# Nanobody variants against a CRM domain-containing protein

The binder covers a largely helical surface of a CRM domain-containing protein, where hydrophobic side chains lie among glutamates and beside neighbouring loops. All structures and outcomes here are computed, and none has experimental confirmation.

Target sequence: MEGSSGRAGISKRGIELADYVPKAVLSRAKSDQIEISVRIGRSGITEAVLGELSEQLDKRRLVKVKANRGAVRGSGERAELFEGLATATNSRLVFQRGNVAVFWFG

Starting nanobody: EVQLVESGGGLVQPGGSLRLSCAASGFRIQYRIMSWVRQAPGKGLEWIGRIDVVANTDYNPSLQSLVTISRDNSKNTLYLQMNSLRAEDTATYYCARNSHTNGEMEYWGQGTTVTVSS

In silico complex, binder last:
């Protein structure tokens, strides 16, 4: 017998992401008008962080996140952490500079 | 280059236990959703379970009491603990990295073979 329910979706949201990001979204993501509203500390990506980021993405569509000092050990890990956040929230990483990234839920 | 290498398979007696390892390179497993899948000889693929970015696990209900998925982020290694093994658990076991966009398993290891036999 093949695995009955073993084909369950991996994404908690089950939402298929679009293949592209509109230029208007990219322009807004680069602007200084979006305030940092989610911070990631030494505990890294936690359920609390994911819940807060998901909730704000549902409300605002564009959310700026900061990885505080000590959250990662370098720029390579920081990039992967931000990609992990996008994966875990079923959103798009649309801007990153240093320890700050902007996520879009379109 | 993304690579996944499973190990720890072999011959084990019925009722025994075994822990499989999946060494990852080219990415950090702590920031990815990872799965275990098995394929018994002549059968289709059977999903075992997954571990997400916050280390929550989700299992195939038919296997839930027999398996535990864990990871060691410092060793970049995923584990599958199997207990109370029976002949029907004879299979090749694979670890896989799940896709960001659709949840499909996009990178697979070569597998490690477990044989449960007296």
């Amino acid at each position: 017998m093949e695995g009955s329910s073993g084909r369950a979706g991996i994404s908690k949201r089950g939402i298929e992401l679009a293949d592209y990001v509109p230029k208007a979204v990219l322009s807004r993501a680069k602007s200084d008008q979006i305030e940092i509203s989610v911070r990631i500390g030494r505990s890294g990506i936690t359920e609390a962080v994911l819940g807060e980021l998901s909730e704000q993405l549902d409300k605002r569509r564009l959310v700026k996140v900061k990885a505080n000092r000590g959250a990662v050990r370098g720029s390579g890990e920081r990039a992967e952490l931000f990609e992990g956040l996008a994966t875990a929230t079923n959103s798009r990483l649309v801007f990153q500079r240093g320890n700050v990234a902007v996520f879009w839920f379109g | 280059e993304v690579q996944l290498v499973e190990s720890g398979g072999g011959l084990v007696q019925p009722g025994g236990s075994l822990r499989l390892s999946c060494a990852a390179s080219g990415f950090r497993i702590q920031y990815r959703i990872m799965s275990w899948v098995r394929q018994a000889p002549g059968k289709g693929l059977e999903w075992i379970g997954r571990i997400d970015v916050v280390a929550n696990t989700d299992y195939n209900p038919s296997l839930q009491s027999l398996v535990t998925i864990s990871r060691d982020n410092s060793k970049n290694t995923l584990y599958l603990q199997m207990n109370s093994l029976r002949a029907e658990d004879t299979a090749t076991y694979y670890c896989a990295r799940n896709s960001h966009t659709n949840g499909e398993m996009e990178y697979w290891g070569q597998g490690t073979t477990v044989t449960v036999s007296s």

Numbering is sequential along each chain rather than following an antibody scheme. The binder's three recognition loops all take part: CDR1 meets target Glu77 and Glu80, CDR2 lies against target Ile45 and Glu47, and CDR3 reaches target Thr87. Each trial mutates the parent, meaning the best design so far.

## Trial 1

Mutating arginine 28 to tyrosine and histidine 100 to tryptophan makes little predicted difference to complex formation. In CDR1, Tyr28 loses the salt bridge to target Glu80 but keeps the packing and backbone hydrogen bond. In CDR3, Trp100 trades a hydrogen bond to target Thr87 for packing against Glu83, while binder Val53 slips off target Ile45. Gains and losses may cancel, and the parent stays.

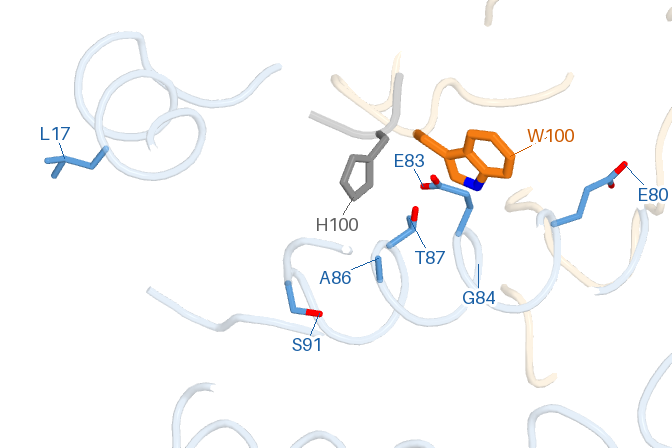
Histidine 100 (gray) to tryptophan (orange), with target residues including Glu83 and Thr87 in blue. These views use one predicted model apiece and draw its polar contacts as dashes; only those that persist from model to model count as bonds in the text.

## Trial 2

Given glutamine 30 to histidine, tyrosine 31 to leucine and arginine 50 to methionine, the model expects greatly diminished binding. No reliable complex emerges. In the parent's CDR1, Tyr31 nestles among target Ile45, Glu77, Glu80 and Leu81 and hydrogen-bonds to Glu77, while Arg50 in CDR2 bonds to the backbone of target Gly9. Their replacements cannot supply these bonds, a plausible cost, though no mutation is isolated.

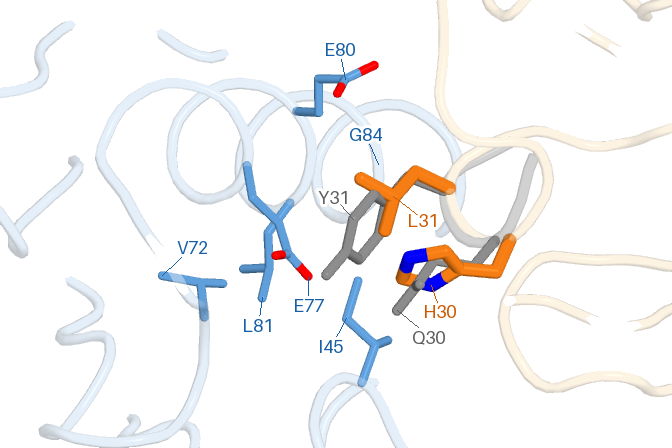
Tyrosine 31 to leucine and glutamine 30 to histidine, overlaid on the parent's pose near target Ile45, Glu77 and Leu81.

## Trial 3

Note on arginine 28 to glycine, arginine 32 to tyrosine and asparagine 98 to histidine: predicted binding stays about level. Gly28 retains only the backbone hydrogen bond to target Glu80, while Tyr32, also in CDR1, adds packing and a hydrogen bond there, perhaps compensating. In the shifted pose, binder residue 98 leaves target Ile10 and binder Tyr31 leaves target Ile45. The parent is kept.

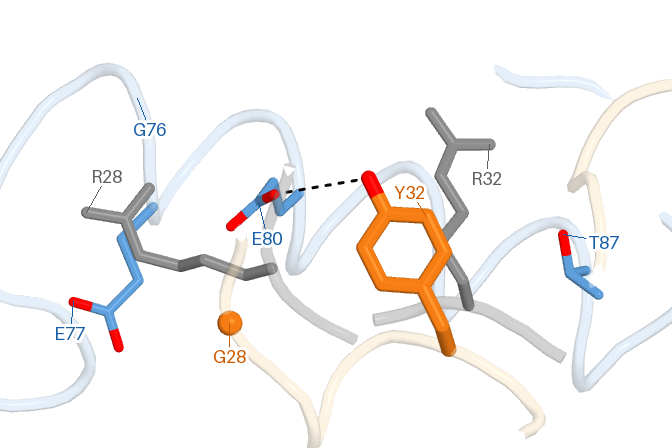
Arginine 28 to glycine and arginine 32 to tyrosine, near target Glu77 and Glu80.

## Trial 4

Mutating tyrosine 31 to glycine and aspartate 52 to lysine brings a large predicted loss in complex formation. The model cannot place this variant reliably. Asp52 in CDR2 has no steady contact in the parent, so removal of the well-packed Tyr31 ring is the likelier cause, although the lysine may contribute.

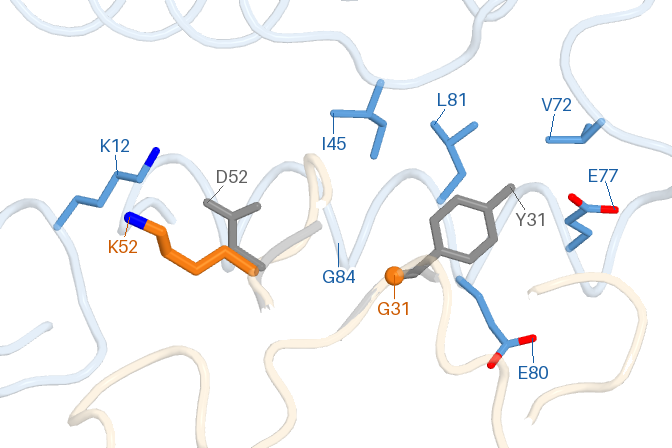
Tyrosine 31 to glycine and aspartate 52 to lysine, overlaid on the parent's pose near target Lys12, Ile45 and Glu77.

## Trial 5

Given aspartate 52 to serine, asparagine 98 to proline and glycine 103 to alanine, expected binding is much weaker. The pose is uncertain. In the parent's CDR3, Asn98 rests against target Ile10 and Gly103 grazes it. Such modest contacts hardly explain the drop, but proline may distort the loop.

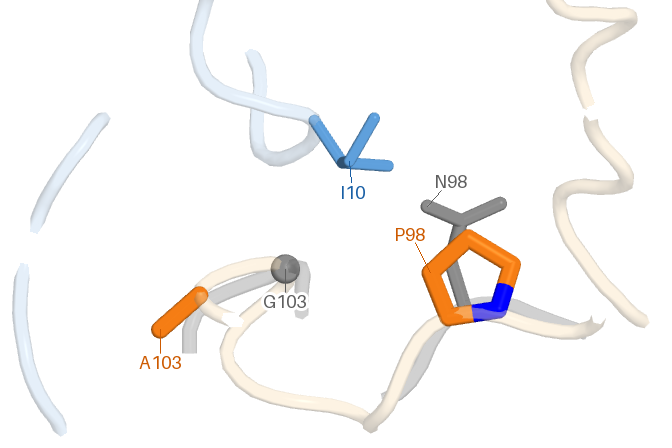
Glycine 103 to alanine and asparagine 98 to proline, overlaid on the parent's pose beside target Ile10.

## Trial 6

Note on phenylalanine 27 to tyrosine, isoleucine 33 to phenylalanine and histidine 100 to tryptophan: predicted binding falls sharply. No dependable pose remains. In the parent, these positions meet target Glu80 (lightly), Ile10 and Thr87, respectively. Trp100 appears tolerated in trial 1, so extra bulk in CDR1 is the more plausible problem.

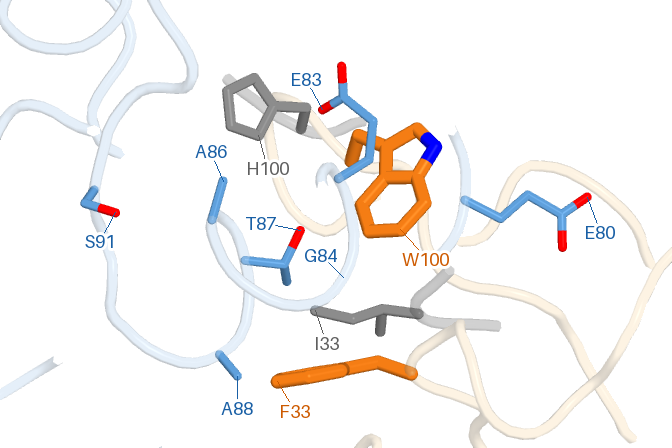
Histidine 100 to tryptophan and isoleucine 33 to phenylalanine, near target Glu83, Gly84 and Thr87.

## Trial 7

Mutating phenylalanine 27 to lysine and arginine 28 to lysine brings a predicted loss in complex formation. Binder Lys27 leans on target Glu80, but Lys28 keeps only its backbone hydrogen bond, losing arginine's packing and salt bridge. Binder His100 exchanges packing for a backbone hydrogen bond at target Thr87. Positive charge alone seems insufficient for this acidic patch.

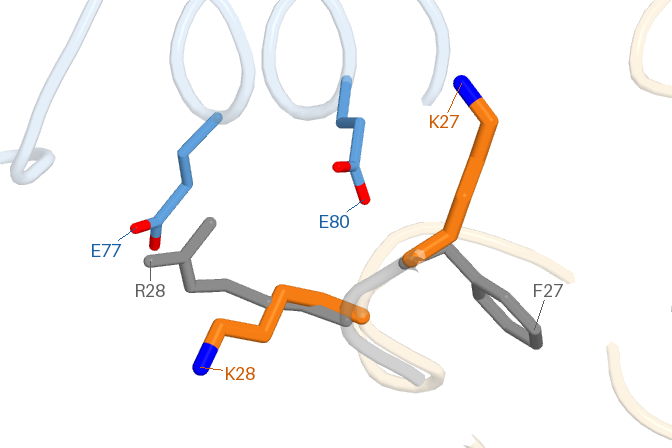
Arginine 28 to lysine and phenylalanine 27 to lysine near target Glu77 and Glu80, with the parent overlaid on the new pose.

## Trial 8

Given valine 54 to threonine, asparagine 98 to leucine and glycine 103 to tyrosine, the model expects far poorer binding. It finds no convincing arrangement. The parent's Val54, in CDR2, fits against target Ile45, Thr46, Glu47 and Leu50. A hydroxyl may suit this partly hydrophobic spot poorly, though the two CDR3 mutations could also be responsible.

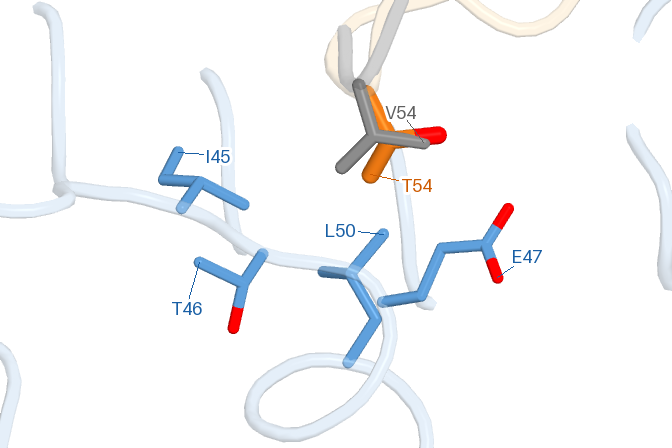
Valine 54 to threonine, overlaid on the parent's pose near target Ile45, Thr46, Glu47 and Leu50.

## Trial 9

Note on arginine 28 to aspartate, serine 35 to glycine and arginine 50 to phenylalanine: modelled binding drops steeply. Placement is unreliable. Binder Asp28 would face target Glu77 and Glu80, suggesting charge repulsion, and Phe50 cannot replace arginine's hydrogen bond to target Gly9. The parent's Ser35 has no steady contact to lose.

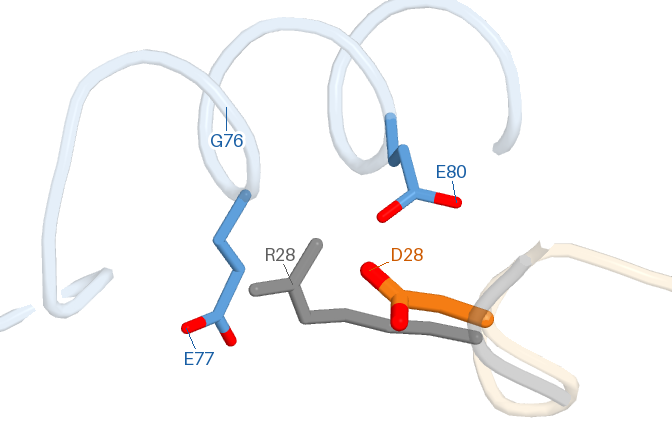
Arginine 28 to aspartate, overlaid on the parent's pose near target Glu77 and Glu80.

## Trial 10

Mutating isoleucine 33 to valine and glycine 103 to alanine brings a predicted gain in complex formation. The pose moves, and both binder positions leave target Ile10. Val33 has no steady partner and Ala103 only brushes target Arg7 and Ala8, so the contacts do not explain the gain. This variant becomes the parent.

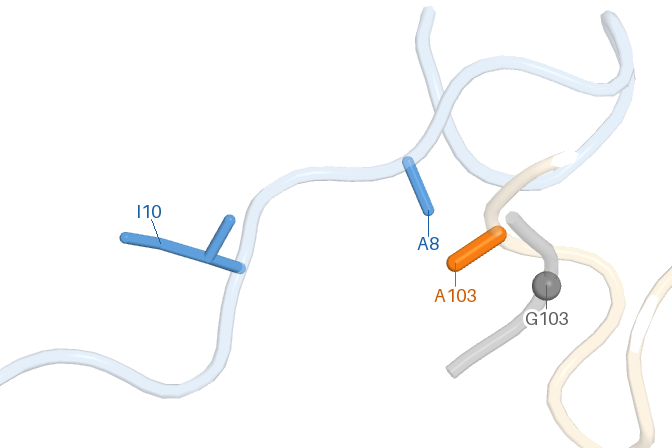
Glycine 103 to alanine, near target Ala8 and Ile10.

## Trial 11

Given arginine 50 to lysine and alanine 103 to glycine, expected binding is essentially unaltered. Binder residue 50 loses its hydrogen bond, which in this parent goes to the backbone of target Ser4, and residue 103 remains peripheral. Binder Arg28 gains a salt bridge to target Glu77, possibly offsetting the loss. Neither mutation is kept.

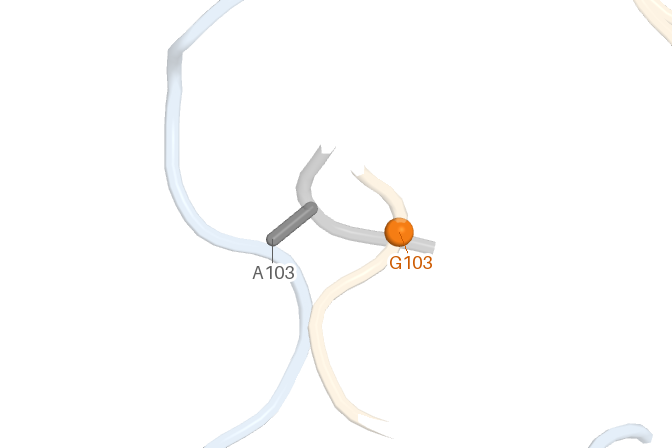
Alanine 103 to glycine, with the parent overlaid on the new pose and no target residue near enough to draw.

## Trial 12

Note on arginine 32 to tyrosine and arginine 50 to lysine: predicted binding roughly stays put. Binder Tyr32 again engages target Glu80, while Arg28 gains a salt bridge to target Glu77 and His100 reaches target Glu83. Lys50 loses the bond to target Ser4, but the contacts do not clearly explain the tie. The parent stands.

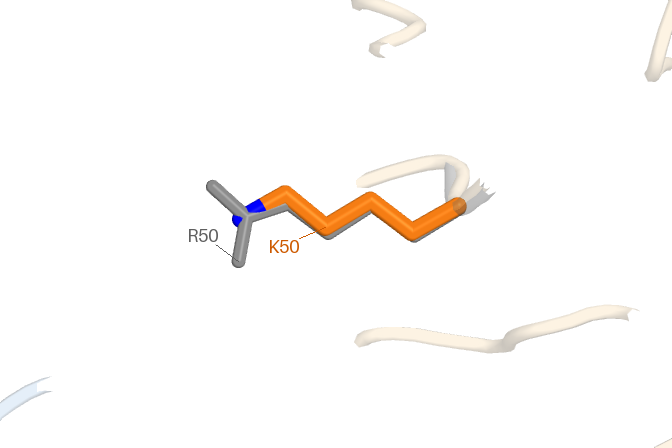
Arginine 50 to lysine, with the parent overlaid on the new pose and no target residue within drawing range.

## Trial 13

Mutating valine 54 to tryptophan and asparagine 98 to glutamine brings a severe predicted loss in complex formation. No trustworthy pose results. Binder Asn98 has no steady contact in this parent, so the likelier explanation is that tryptophan overfills valine's place against target Ile45 and Leu50.

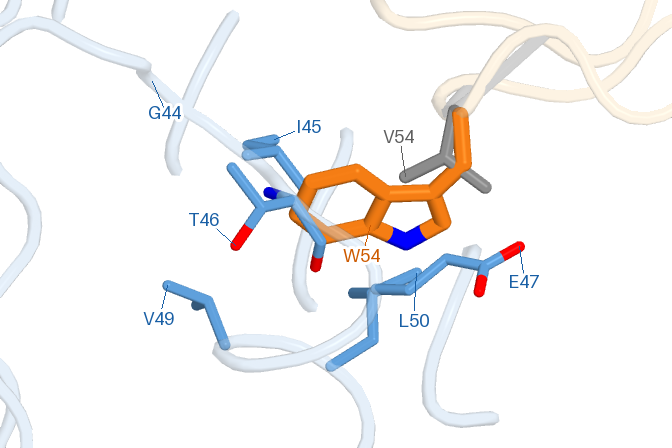
Valine 54 to tryptophan, overlaid on the parent's pose near target Ile45, Glu47 and Leu50.

## Trial 14

Given arginine 32 to tyrosine, valine 33 to isoleucine and alanine 103 to glycine, the model expects improved binding. Binder Tyr32 packs against target Glu80 and hydrogen-bonds to it, where arginine has no steady contact. Ile33 skims target Thr87, Gly103 has no steady partner, and binder Arg28 and His100 gain the same contacts as in trial 12.

This becomes the parent. Two mutations restore starting residues, so Tyr32 alone accounts for its advantage over the start, although trials 3 and 12 suggest that the benefit depends on context.

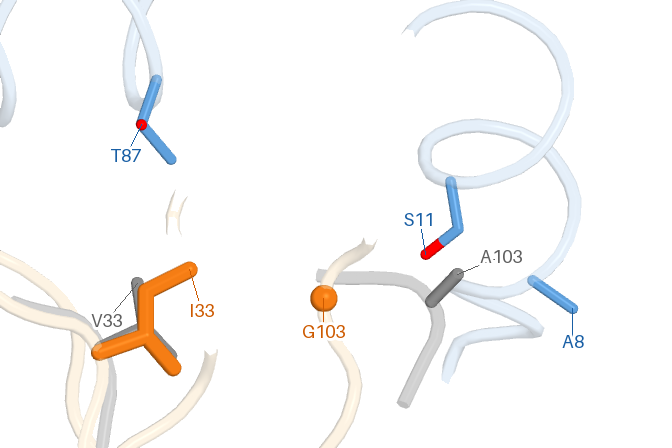
Alanine 103 to glycine and valine 33 to isoleucine, with target Ala8, Ser11 and Thr87.

## Trial 15

Note on valine 53 to leucine and asparagine 98 to histidine: predicted binding goes up. In CDR2, Val53 only grazes target Ile45 and Ala88, whereas the longer leucine settles against target Gly84, where the lack of a side chain leaves room on the helix. Binder residue 98 has no steady contact before or after, so leucine is the likelier contributor, though it is not tested alone. Both mutations carry forward.

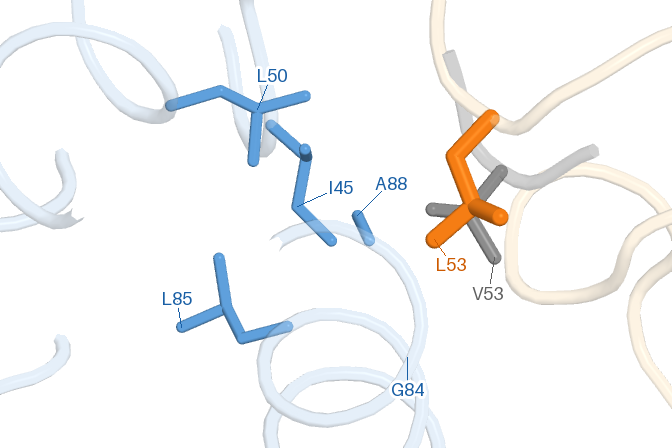
Valine 53 to leucine, near target Ile45, Gly84 and Ala88.

## Trial 16

Mutating leucine 53 to glutamate and threonine 101 to valine brings a large predicted loss in complex formation. The model settles on no clear pose. Glutamate would put a charge into the largely nonpolar patch around target Gly84, probably at a cost. The parent's Thr101, in CDR3, only brushes target Ile15, but its mutation may also matter.

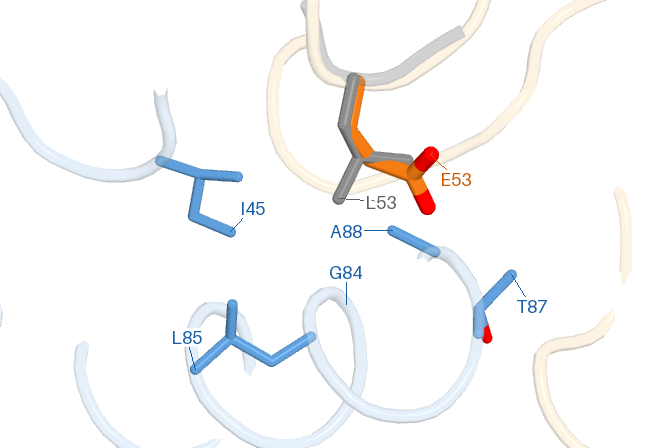
Leucine 53 to glutamate, overlaid on the parent's pose near target Ile45, Gly84 and Leu85.

## The resulting design

The best design comes from trial 15 and has far better predicted binding than the start. It carries arginine 32 to tyrosine, valine 53 to leucine and asparagine 98 to histidine.

Final sequence: EVQLVESGGGLVQPGGSLRLSCAASGFRIQYYIMSWVRQAPGKGLEWIGRIDLVANTDYNPSLQSLVTISRDNSKNTLYLQMNSLRAEDTATYYCARHSHTNGEMEYWGQGTTVTVSS

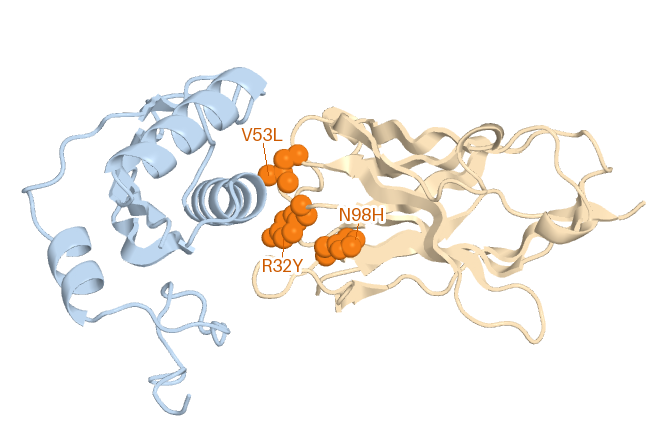
The whole final complex, with the target pale blue, the binder pale orange and side chains that differ from the start as orange spheres.

## What this target wants

The predictions favor a CDR1 that combines packing with polar bonds at target Glu77 and Glu80. Binder Arg28 forms salt bridges to both, though some variants tolerate its replacement, while Tyr31 and Tyr32 each supply a ring and a hydrogen bond. In CDR2, they favor aliphatic side chains: Leu53 over target Gly84 and compact Val54 against target Ile45 and Leu50. Binder Asn56 hydrogen-bonds to target Glu47, and binder Ile33 and His100 cover target Thr87.

The cautions are inferred from combined mutations. In the binder, the predictions disfavor removing the ring at position 31, acidic residues at 28 or 53, an aromatic at 33, a polar or bulky residue at 54, and proline at 98.